# Designing a minibinder against a DUF317 domain-containing protein

Target sequence: MRKKQWQGWGAGEQPEQHYLIAPRALAGGGDIRHVSEFLRASGWRDKTRKGGPLVMESPDRAVRVSYDPHALPGGWTVRGGARGDQSAWWAVLGRQTPVEIVAGLTDALTRPRSAHAPNVWAPLEEEHWSTRFEGRNYTATSPDESTWVHFRQHEDGRALWWSGARDEHGNGWTAQFAPSTPMHLVQAFSAALASAEPVMRPRGRVPRSGQIRTTSVSVLPSQLSAWQHARIAAARAATWARNWSADRPRTTPHPHTRAPAGGARARR

Starting binder sequence: SRKEEEDLFFDIAEEIMESEYYPEFLSVVLDYNEDQEEILERYVRLLSDSTGVSEERIRLFARLYRKLYLGR

Here is the predicted structure of the unmutated complex.
Amino acid sequence: MRKKQWQGWGAGEQPEQHYLIAPRALAGGGDIRHVSEFLRASGWRDKTRKGGPLVMESPDRAVRVSYDPHALPGGWTVRGGARGDQSAWWAVLGRQTPVEIVAGLTDALTRPRSAHAPNVWAPLEEEHWSTRFEGRNYTATSPDESTWVHFRQHEDGRALWWSGARDEHGNGWTAQFAPSTPMHLVQAFSAALASAEPVMRPRGRVPRSGQIRTTSVSVLPSQLSAWQHARIAAARAATWARNWSADRPRTTPHPHTRAPAGGARARR
Amino acid sequence: SRKEEEDLFFDIAEEIMESEYYPEFLSVVLDYNEDQEEILERYVRLLSDSTGVSEERIRLFARLYRKLYLGR
């Protein structure tokens, strides 16, 4: 039974001071629920033990995302199991990596891989990052020189990807990707890193750096809720579309790729 | 100089990053406190055994990482 019910006159919501921050790489970590709630809405399992770090596991159990604010440098750890032709892989991102940049990577874990070949450099070049390619080392540096992406070609042809940002006070983060990391995930990270769209932080959570630009905004709590709900709805819609397509993989997690037994010793 | 230390850091990273123990070494054992010193040394040995890189060189990597990128 539905009844017409006056919701009552609540106190009008009050605006809250927030700041739009650019470049996003220097905005600080932010709220981890930006990642964890998206994964949960995408059907990921919350495996967090009481008092422990956040742990999220993909529906097929192939990928695990965790967050531990006390670990260094890896506030975030992402582990992918071996599967078919894909070797086991990992990514580690520091505690201060903005969640919107982490989400570039973690949102991509919930979507089908694009048919297009990944290009990690294209988003950076579109935002006028300078590039320097010397031998096996490829580096892109942000216009203010605070942020970088580094590629070093391994001798066996596999990629090593590093990234990081550091402000004039030494505050920042690093990120590393295993050589076997699917390239489309590194590209998704790069696109989120390079994005000119500012990120928002509440009053009291804005880094003290002369390298950032801030724009003051007054935001209603209902606006914040609406934006969060829109992000959650997008995750649910994508999950529904995958399930409707009917042919979800019915795989058990593959064994991890075995470590090289007594592998070749590097002389340096 | 900082450039020389960065080059050395990346060289050692390339030597050890293929070990299955490398992500754990980075994620949980680089935070220096007395409760984690045994765990750090355990992973130093595991990395050394799996890669052939000396334990001393792996400890140097950890010190460089903290100095160059963690502000310690």
């Amino acid at each position: 039974m539905r009844k017409k019910q006056w919701q009552g006159w609540g106190a009008g919501e009050q605006p809250e001071q927030h700041y739009l921050i650019a470049p996003r790489a220097l905005a600080g970590g932010g709220d981890i629920r930006h990642v964890s709630e998206f994964l949960r809405a995408s059907g990921w399992r919350d495996k967090t033990r009481k008092g422990g770090p956040l742990v999220m596991e993909s529906p097929d159990r192939a990928v695990r995302v965790s967050y531990d604010p006390h670990a260094l440098p890896g506030g975030w750890t992402v582990r992918g199991g071996a599967r078919g032709d894909q070797s086991a892989w990992w990514a580690v991102l520091g505690r201060q990596t903005p969640v919107e940049i982490v989400a570039g990577l973690t949102d991509a874990l919930t979507r089908p891989r694009s048919a297009h070949a990944p290009n990690v450099w294209a988003p950076l070049e579109e935002e006028h990052w300078s590039t320097r390619f010397e031998g096996r080392n490829y580096t892109a540096t942000s216009p203010d020189e605070s942020t970088w992406v580094h590629f070093r070609q391994h001798e066996d042809g596999r990629a090593l990807w590093w990234s990081g940002a550091r402000d004039e006070h030494g505050n920042g983060w690093t990120a590393q990707f295993a050589p076997s990391t699917p390239m489309h995930l590194v590209q998704a990270f790069s696109a989120a890193l390079a994005s000119a769209e500012p990120v928002m932080r509440p009053r009291g959570r804005v880094p003290r750096s002369g390298q950032i630009r801030t724009t003051s905004v007054s935001v209603l709590p209902s606006q914040l809720s609406a934006w969060q709900h829109a992000r959650i709805a997008a995750a649910r819609a994508a999950t529904w579309a995958r399930n409707w397509s009917a042919d979800r993989p019915r795989t058990t997690p593959h064994p991890h790729t075995r470590a090289p037994a007594g592998g070749a010793r590097a002389r340096r | 100089s900082r450039k020389e230390e960065e080059d050395l850091f990346f060289d050692i990273a390339e030597e050890i990053m293929e070990s299955e123990y490398y992500p754990e070494f980075l994620s949980v054992v680089l935070d220096y406190n007395e409760d984690q010193e045994e765990i750090l040394e355990r992973y130093v040995r595991l990395l050394s055994d799996s890669t052939g890189v000396s334990e001393e060189r792996i400890r140097l990597f950890a010190r460089l990482y903290r100095k160059l990128y963690l502000g310690r």

All structures and binding effects described here were computed, and none was measured.

## The binder's helices

Round 1 tried F9Y + Y69N, in binder helices 1 and 4, and the predicted effect was negative. Neither the start nor this variant could be placed reliably on the target, so contacts offered no explanation.

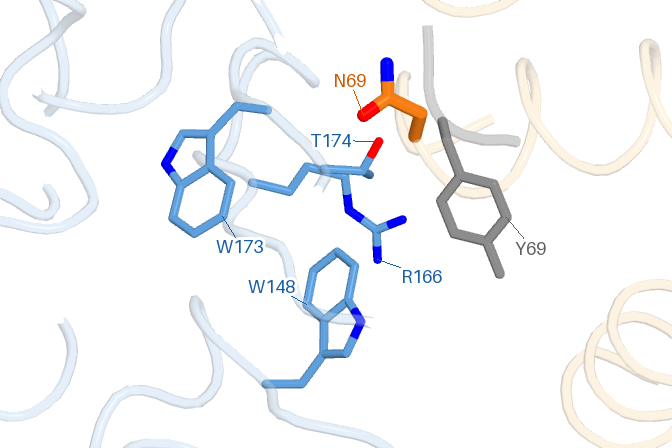
Y69N near target W148, R166, W173 and T174, with the old side chain gray, the new one orange and target residues blue, as in all close-ups. These views use one predicted model apiece and draw its polar contacts as dashes; the text counts only contacts that most of the models share.

In round 2, F10V + Y65L was disfavored by the calculation. Smaller aliphatic side chains replaced two aromatic rings in the same helices, but the binder's position remained uncertain.

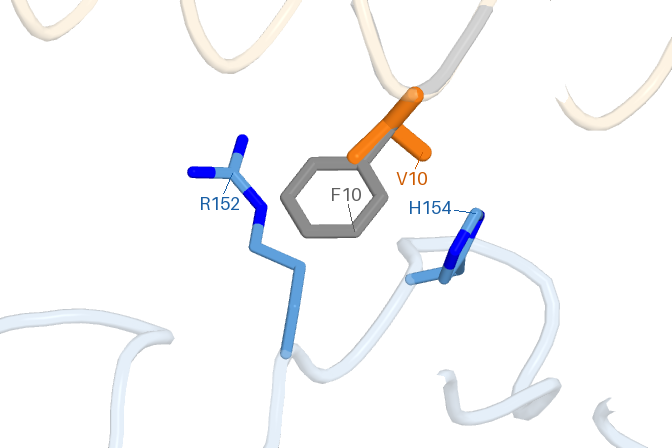
F10V near target R152 and H154, with the old binder overlaid on the new pose.

Round 3 made L26Q, putting a polar amide into helix 2, and was expected to hurt. With no dependable pose to interpret, the starting sequence remained the working design.

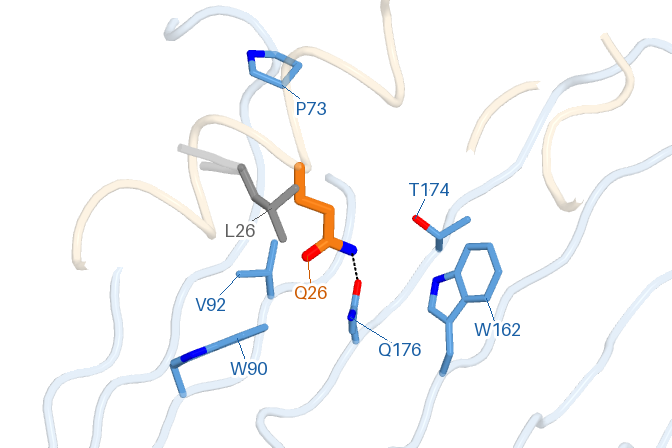
L26Q near target W90, V92, W162 and Q176.

The calculation strongly favored E24D + D31N, both in helix 2, in round 4. A credible pose emerged where there had been none. Binder D24 formed a salt bridge with target R79 and lay against target P73, while binder N31 hydrogen-bonded to the backbone of target G74 and R95. Unlike aspartate, asparagine can donate hydrogen bonds, which may have suited those loops, although neither substitution was tested alone. The pair entered the working design.

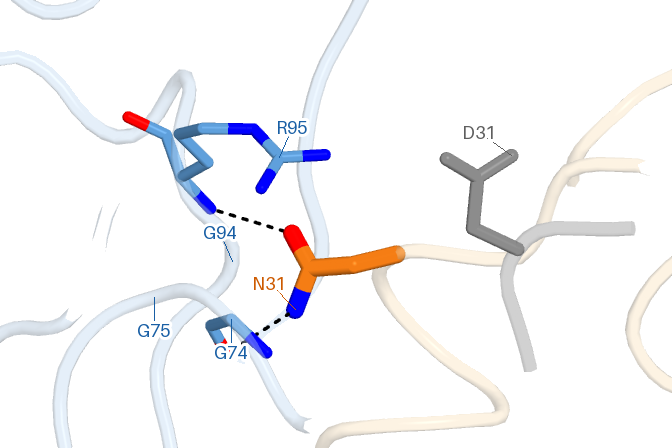
D31N near target G74, G75, G94 and R95, with the old binder overlaid on the new pose.

## Helix 2 and the target's loops and strands

For P23S + D24Q, in round 5, the predicted effect was strongly negative. Binder P23 had rested on target R79 and W90, beside the D24 salt bridge, and the variant had no reliable pose. Losing the proline ring, the negative charge or both could have been responsible.

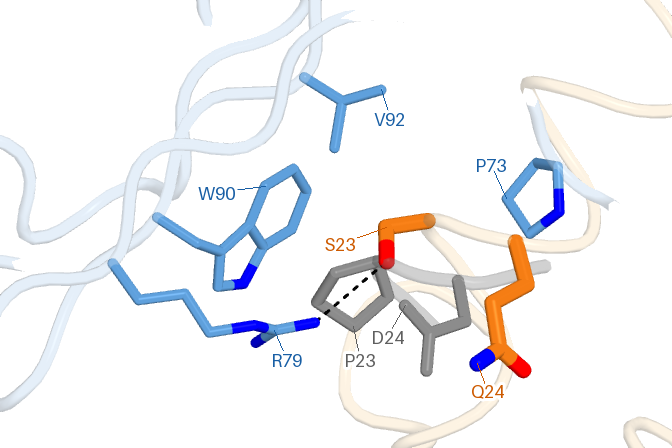
P23S + D24Q near target P73, R79, W90 and V92.

Round 6 tested L26I + N31W, which was expected to hurt badly. Binder L26 had packed against target W90, V92, W162 and Q176, and N31 had bonded to loop backbone; afterward the placement became uncertain. Isoleucine's branching may have fitted poorly, or tryptophan may have been too bulky for the loops.

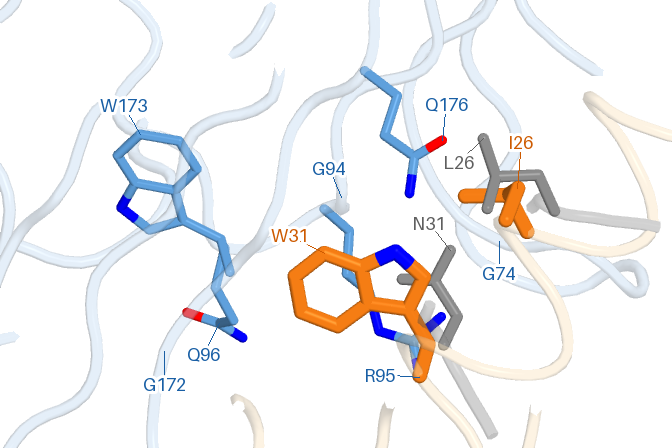
L26I + N31W near target G74, G94, R95 and Q176.

## Helix 1 and the aromatic side chains

In round 7, the helix 1 substitution E14K was favored by the calculation. Lysine gave up glutamate's salt bridge to target R152 and hydrogen bond to target H154, but kept the packing on H154 and a backbone hydrogen bond to target R158. Elsewhere, binder F10, Y43 and L70 gained packing, while D11 lost its salt bridge to target R152 and L30 lost some packing. A negative charge at position 14 was apparently dispensable, and the benefit may have come from a shift in overall fit. K14 was carried forward.

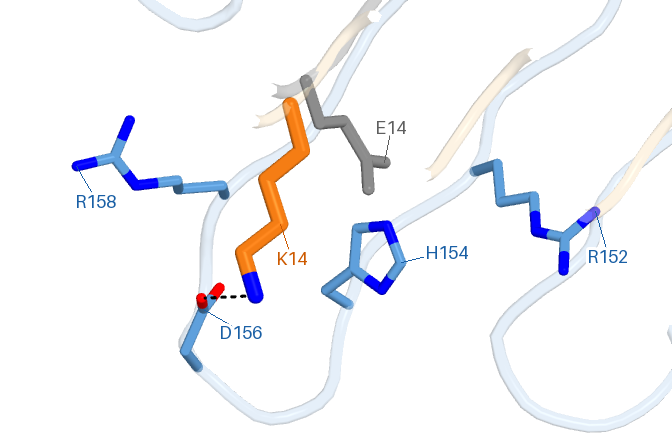
E14K near target R152, H154, D156 and R158.

Y22F + Y32R was heavily disfavored in round 8. Binder Y22, in helix 2, had leaned on target W90 and hydrogen-bonded to target Q176, whereas Y32, in a loop, only grazed target L72. The variant had no trustworthy pose. Removal of the Y22 hydroxyl was a plausible cause, but the new arginine could also have contributed.

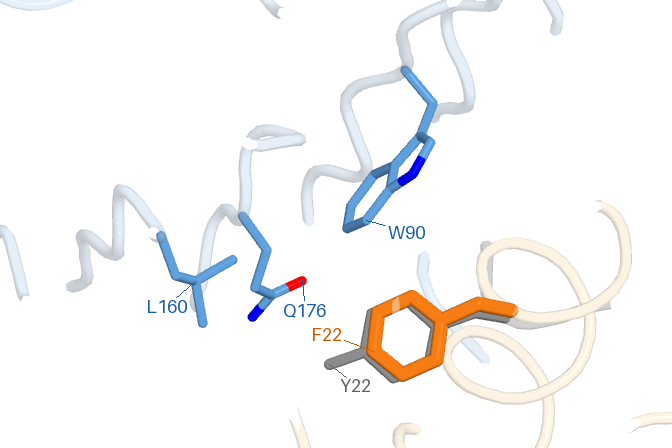
Y22F near target W90, L160 and Q176.

Round 9 brought F10S + D11E, with a large negative predicted effect. Binder F10 had covered target R152, Q153, H154, A159 and L160, while D11 had no lasting contact. The pose was no longer well defined, most likely because serine could not replace the ring's broad packing surface, though the pairing left that unproven.

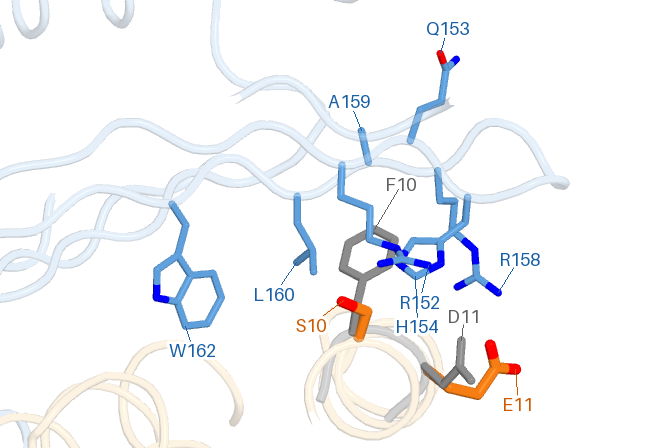
F10S + D11E near target R152, Q153, H154, A159 and L160.

The calculation strongly disfavored round 10's D7E + A13V, both in helix 1. Binder E7 kept the salt bridge to target R152, and V13 packed against target L160, which alanine had only brushed. Binder F10 lost contact with target Q153, but these modest changes did not explain so large a penalty.

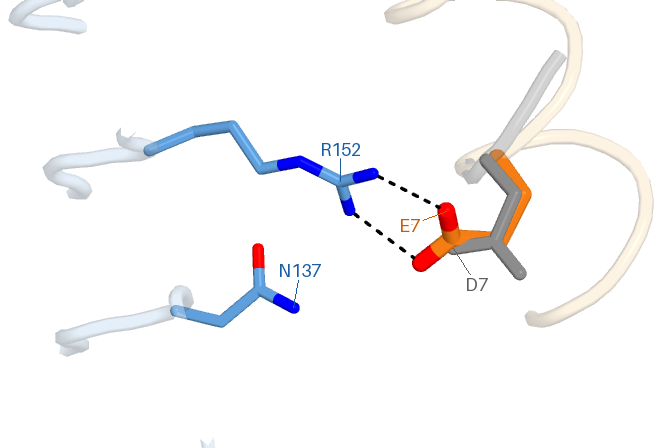
D7E near target N137 and R152.

## Packing across the strands

K14M + L30M, in round 11, was expected to help. Binder M14 kept lysine's contacts and added packing on target R158 and A159. In helix 2, L30 had only skimmed the surface, whereas M30 settled against target V92, L93, T174 and A175. Binder N31 also gained a hydrogen bond to the backbone of target R95. Long, flexible, nonpolar side chains probably filled these sites better, though their separate contributions were unknown. Both joined the working design.

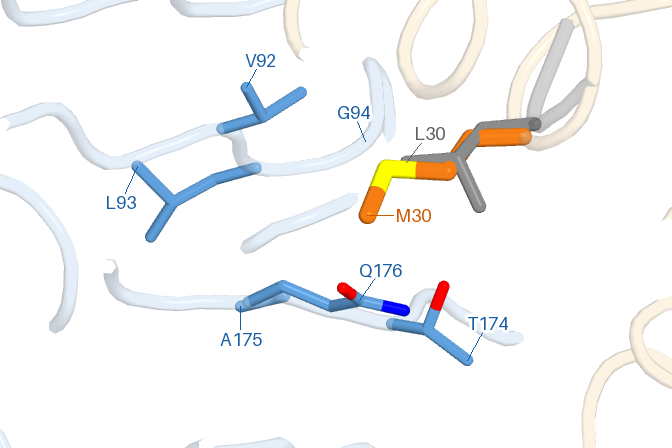
L30M near target V92, L93, T174 and A175.

Round 12 combined P23Y + Q36W and was expected to hurt considerably. Binder Y23 traded proline's packing on target R79 and W90 for packing on target T77 and V92 and a hydrogen bond to R79. In a binder loop, W36 lost the contact glutamine had made with target L72. Helix 1 contacts also rearranged, with binder F10 leaving target Q153 and H154. The large rings may have disturbed how the binder sat.

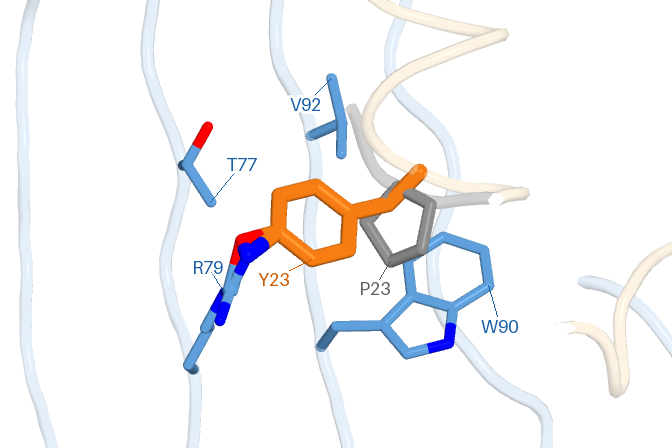
P23Y near target T77, R79, W90 and V92.

## The loops and the rim of the interface

The predicted effect of N31S, in round 13, was neutral. Serine hydrogen-bonded to the backbone of target P73 and G74, where asparagine had reached G74 and R95, and binder D24, S27 and V28 each lost a loop contact. Either small, neutral hydrogen-bond donor seemed able to serve here. The working design kept N31.

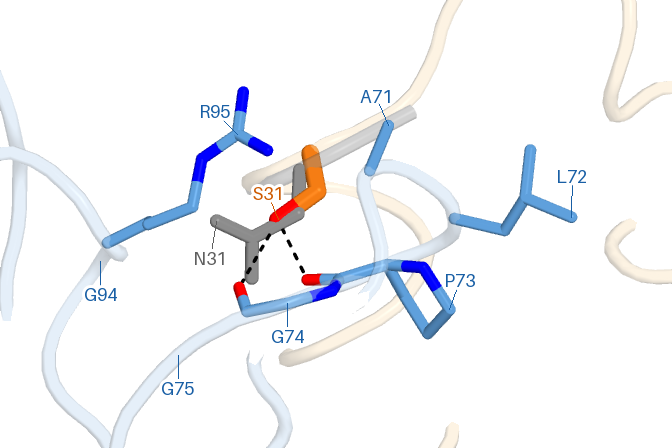
N31S near target P73, G74, G94 and R95.

In round 14, E20Q left the prediction essentially unchanged and was not kept. Binder E20, in the loop before helix 2, had made only marginal contact with target R79, and glutamine made no steady contact. Despite a few shifts elsewhere, the charge appeared to matter little.

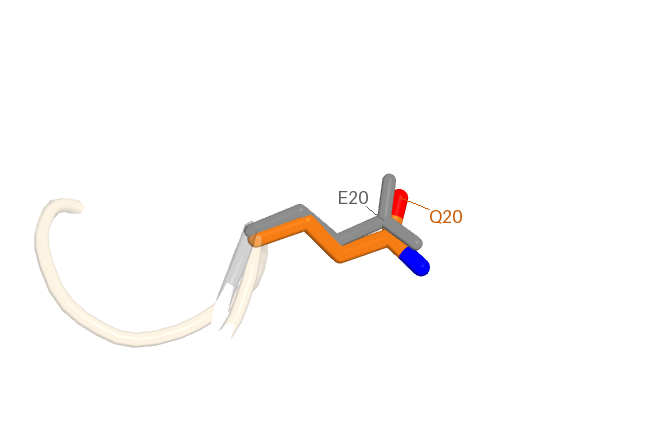
E20Q, with no target residue close enough to be drawn.

L26Q + Q36L was disfavored by the calculation in round 15. Binder Q26 gained a hydrogen bond to target Q176 but lost leucine's packing on target W90 and V92. Binder L36 kept the contact with target L72 and added A71, while other contacts came and went. Since L26Q alone had also been disfavored in round 3, a polar group probably suited this largely hydrophobic patch poorly.

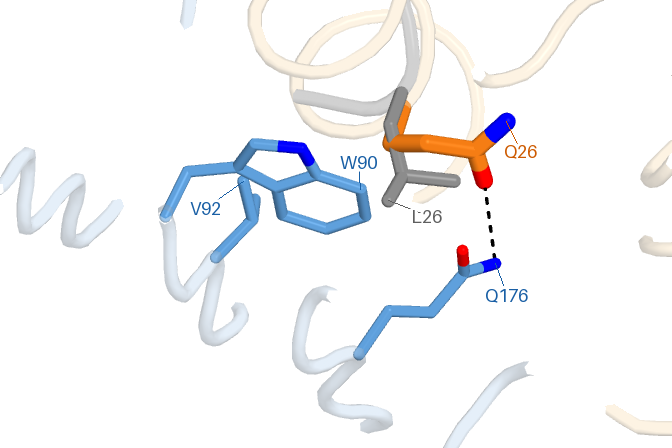
L26Q near target W90, V92 and Q176.

Round 16 tried E20L, which was expected neither to help nor to hurt. Like glutamate, leucine scarcely reached target R79, and binder Y69 lost a backbone hydrogen bond to target R166. Position 20 seemed too peripheral for its chemistry to matter, and E20 stayed.

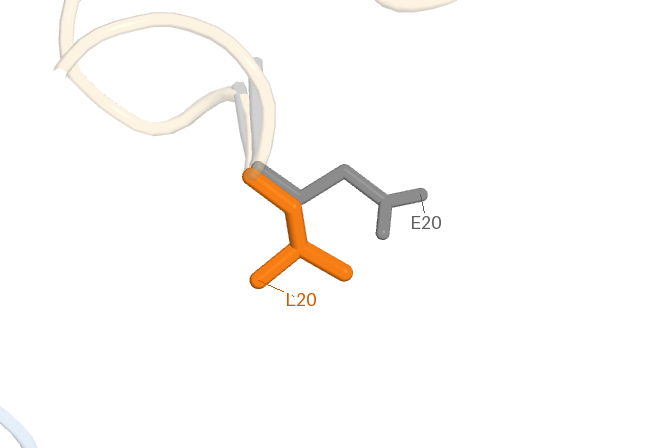
E20L, with no target residue close enough to be drawn.

## What the target wants from a binder

The best design came from round 11 and differed from the start by E14M + E24D + L30M + D31N. It had a confidently modelled interface and was very strongly favored over the start.

Final binder sequence: SRKEEEDLFFDIAMEIMESEYYPDFLSVVMNYNEDQEEILERYVRLLSDSTGVSEERIRLFARLYRKLYLGR

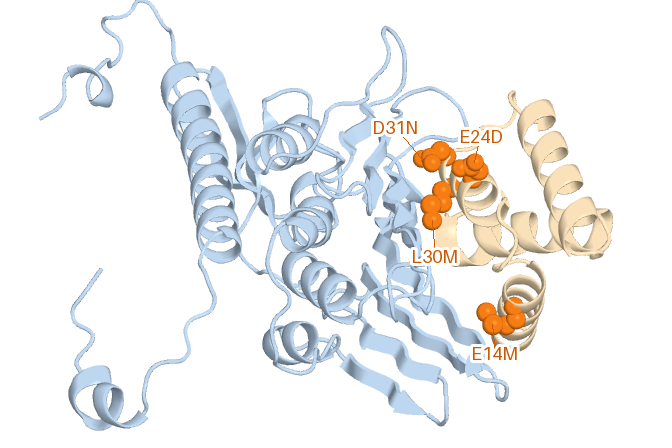
The whole final complex, with the target pale blue, the binder pale orange and side chains that differ from the start as orange spheres.

The predictions favored broad nonpolar packing across the target's strands. In helix 1, that meant an aromatic F10 against target R152 to H154 and W162, and M14 against target H154, R158 and A159. In helix 2, it meant a compact P23 on target R79 and W90, L26 on target W90 and V92, and M30 on target V92, L93, T174 and A175. Binder F9 and Y69 added aromatic packing on target W162.

Polar contacts in the favored model paired binder D7 with target R152, D24 with target R79, and the Y22 hydroxyl with target Q176. Position 31 suited a small, neutral side chain, asparagine or serine, bonding to the backbone around target G74. Position 20 tolerated charged, polar and nonpolar residues alike.

The predictions argued against shrinking F10, replacing L26 or P23, removing the D24 charge or Y22 hydroxyl, and putting tryptophan at 31 or 36, although most of these warnings rested on paired substitutions. They also showed that an added hydrogen bond or a conservative-looking substitution was no guarantee of better predicted binding.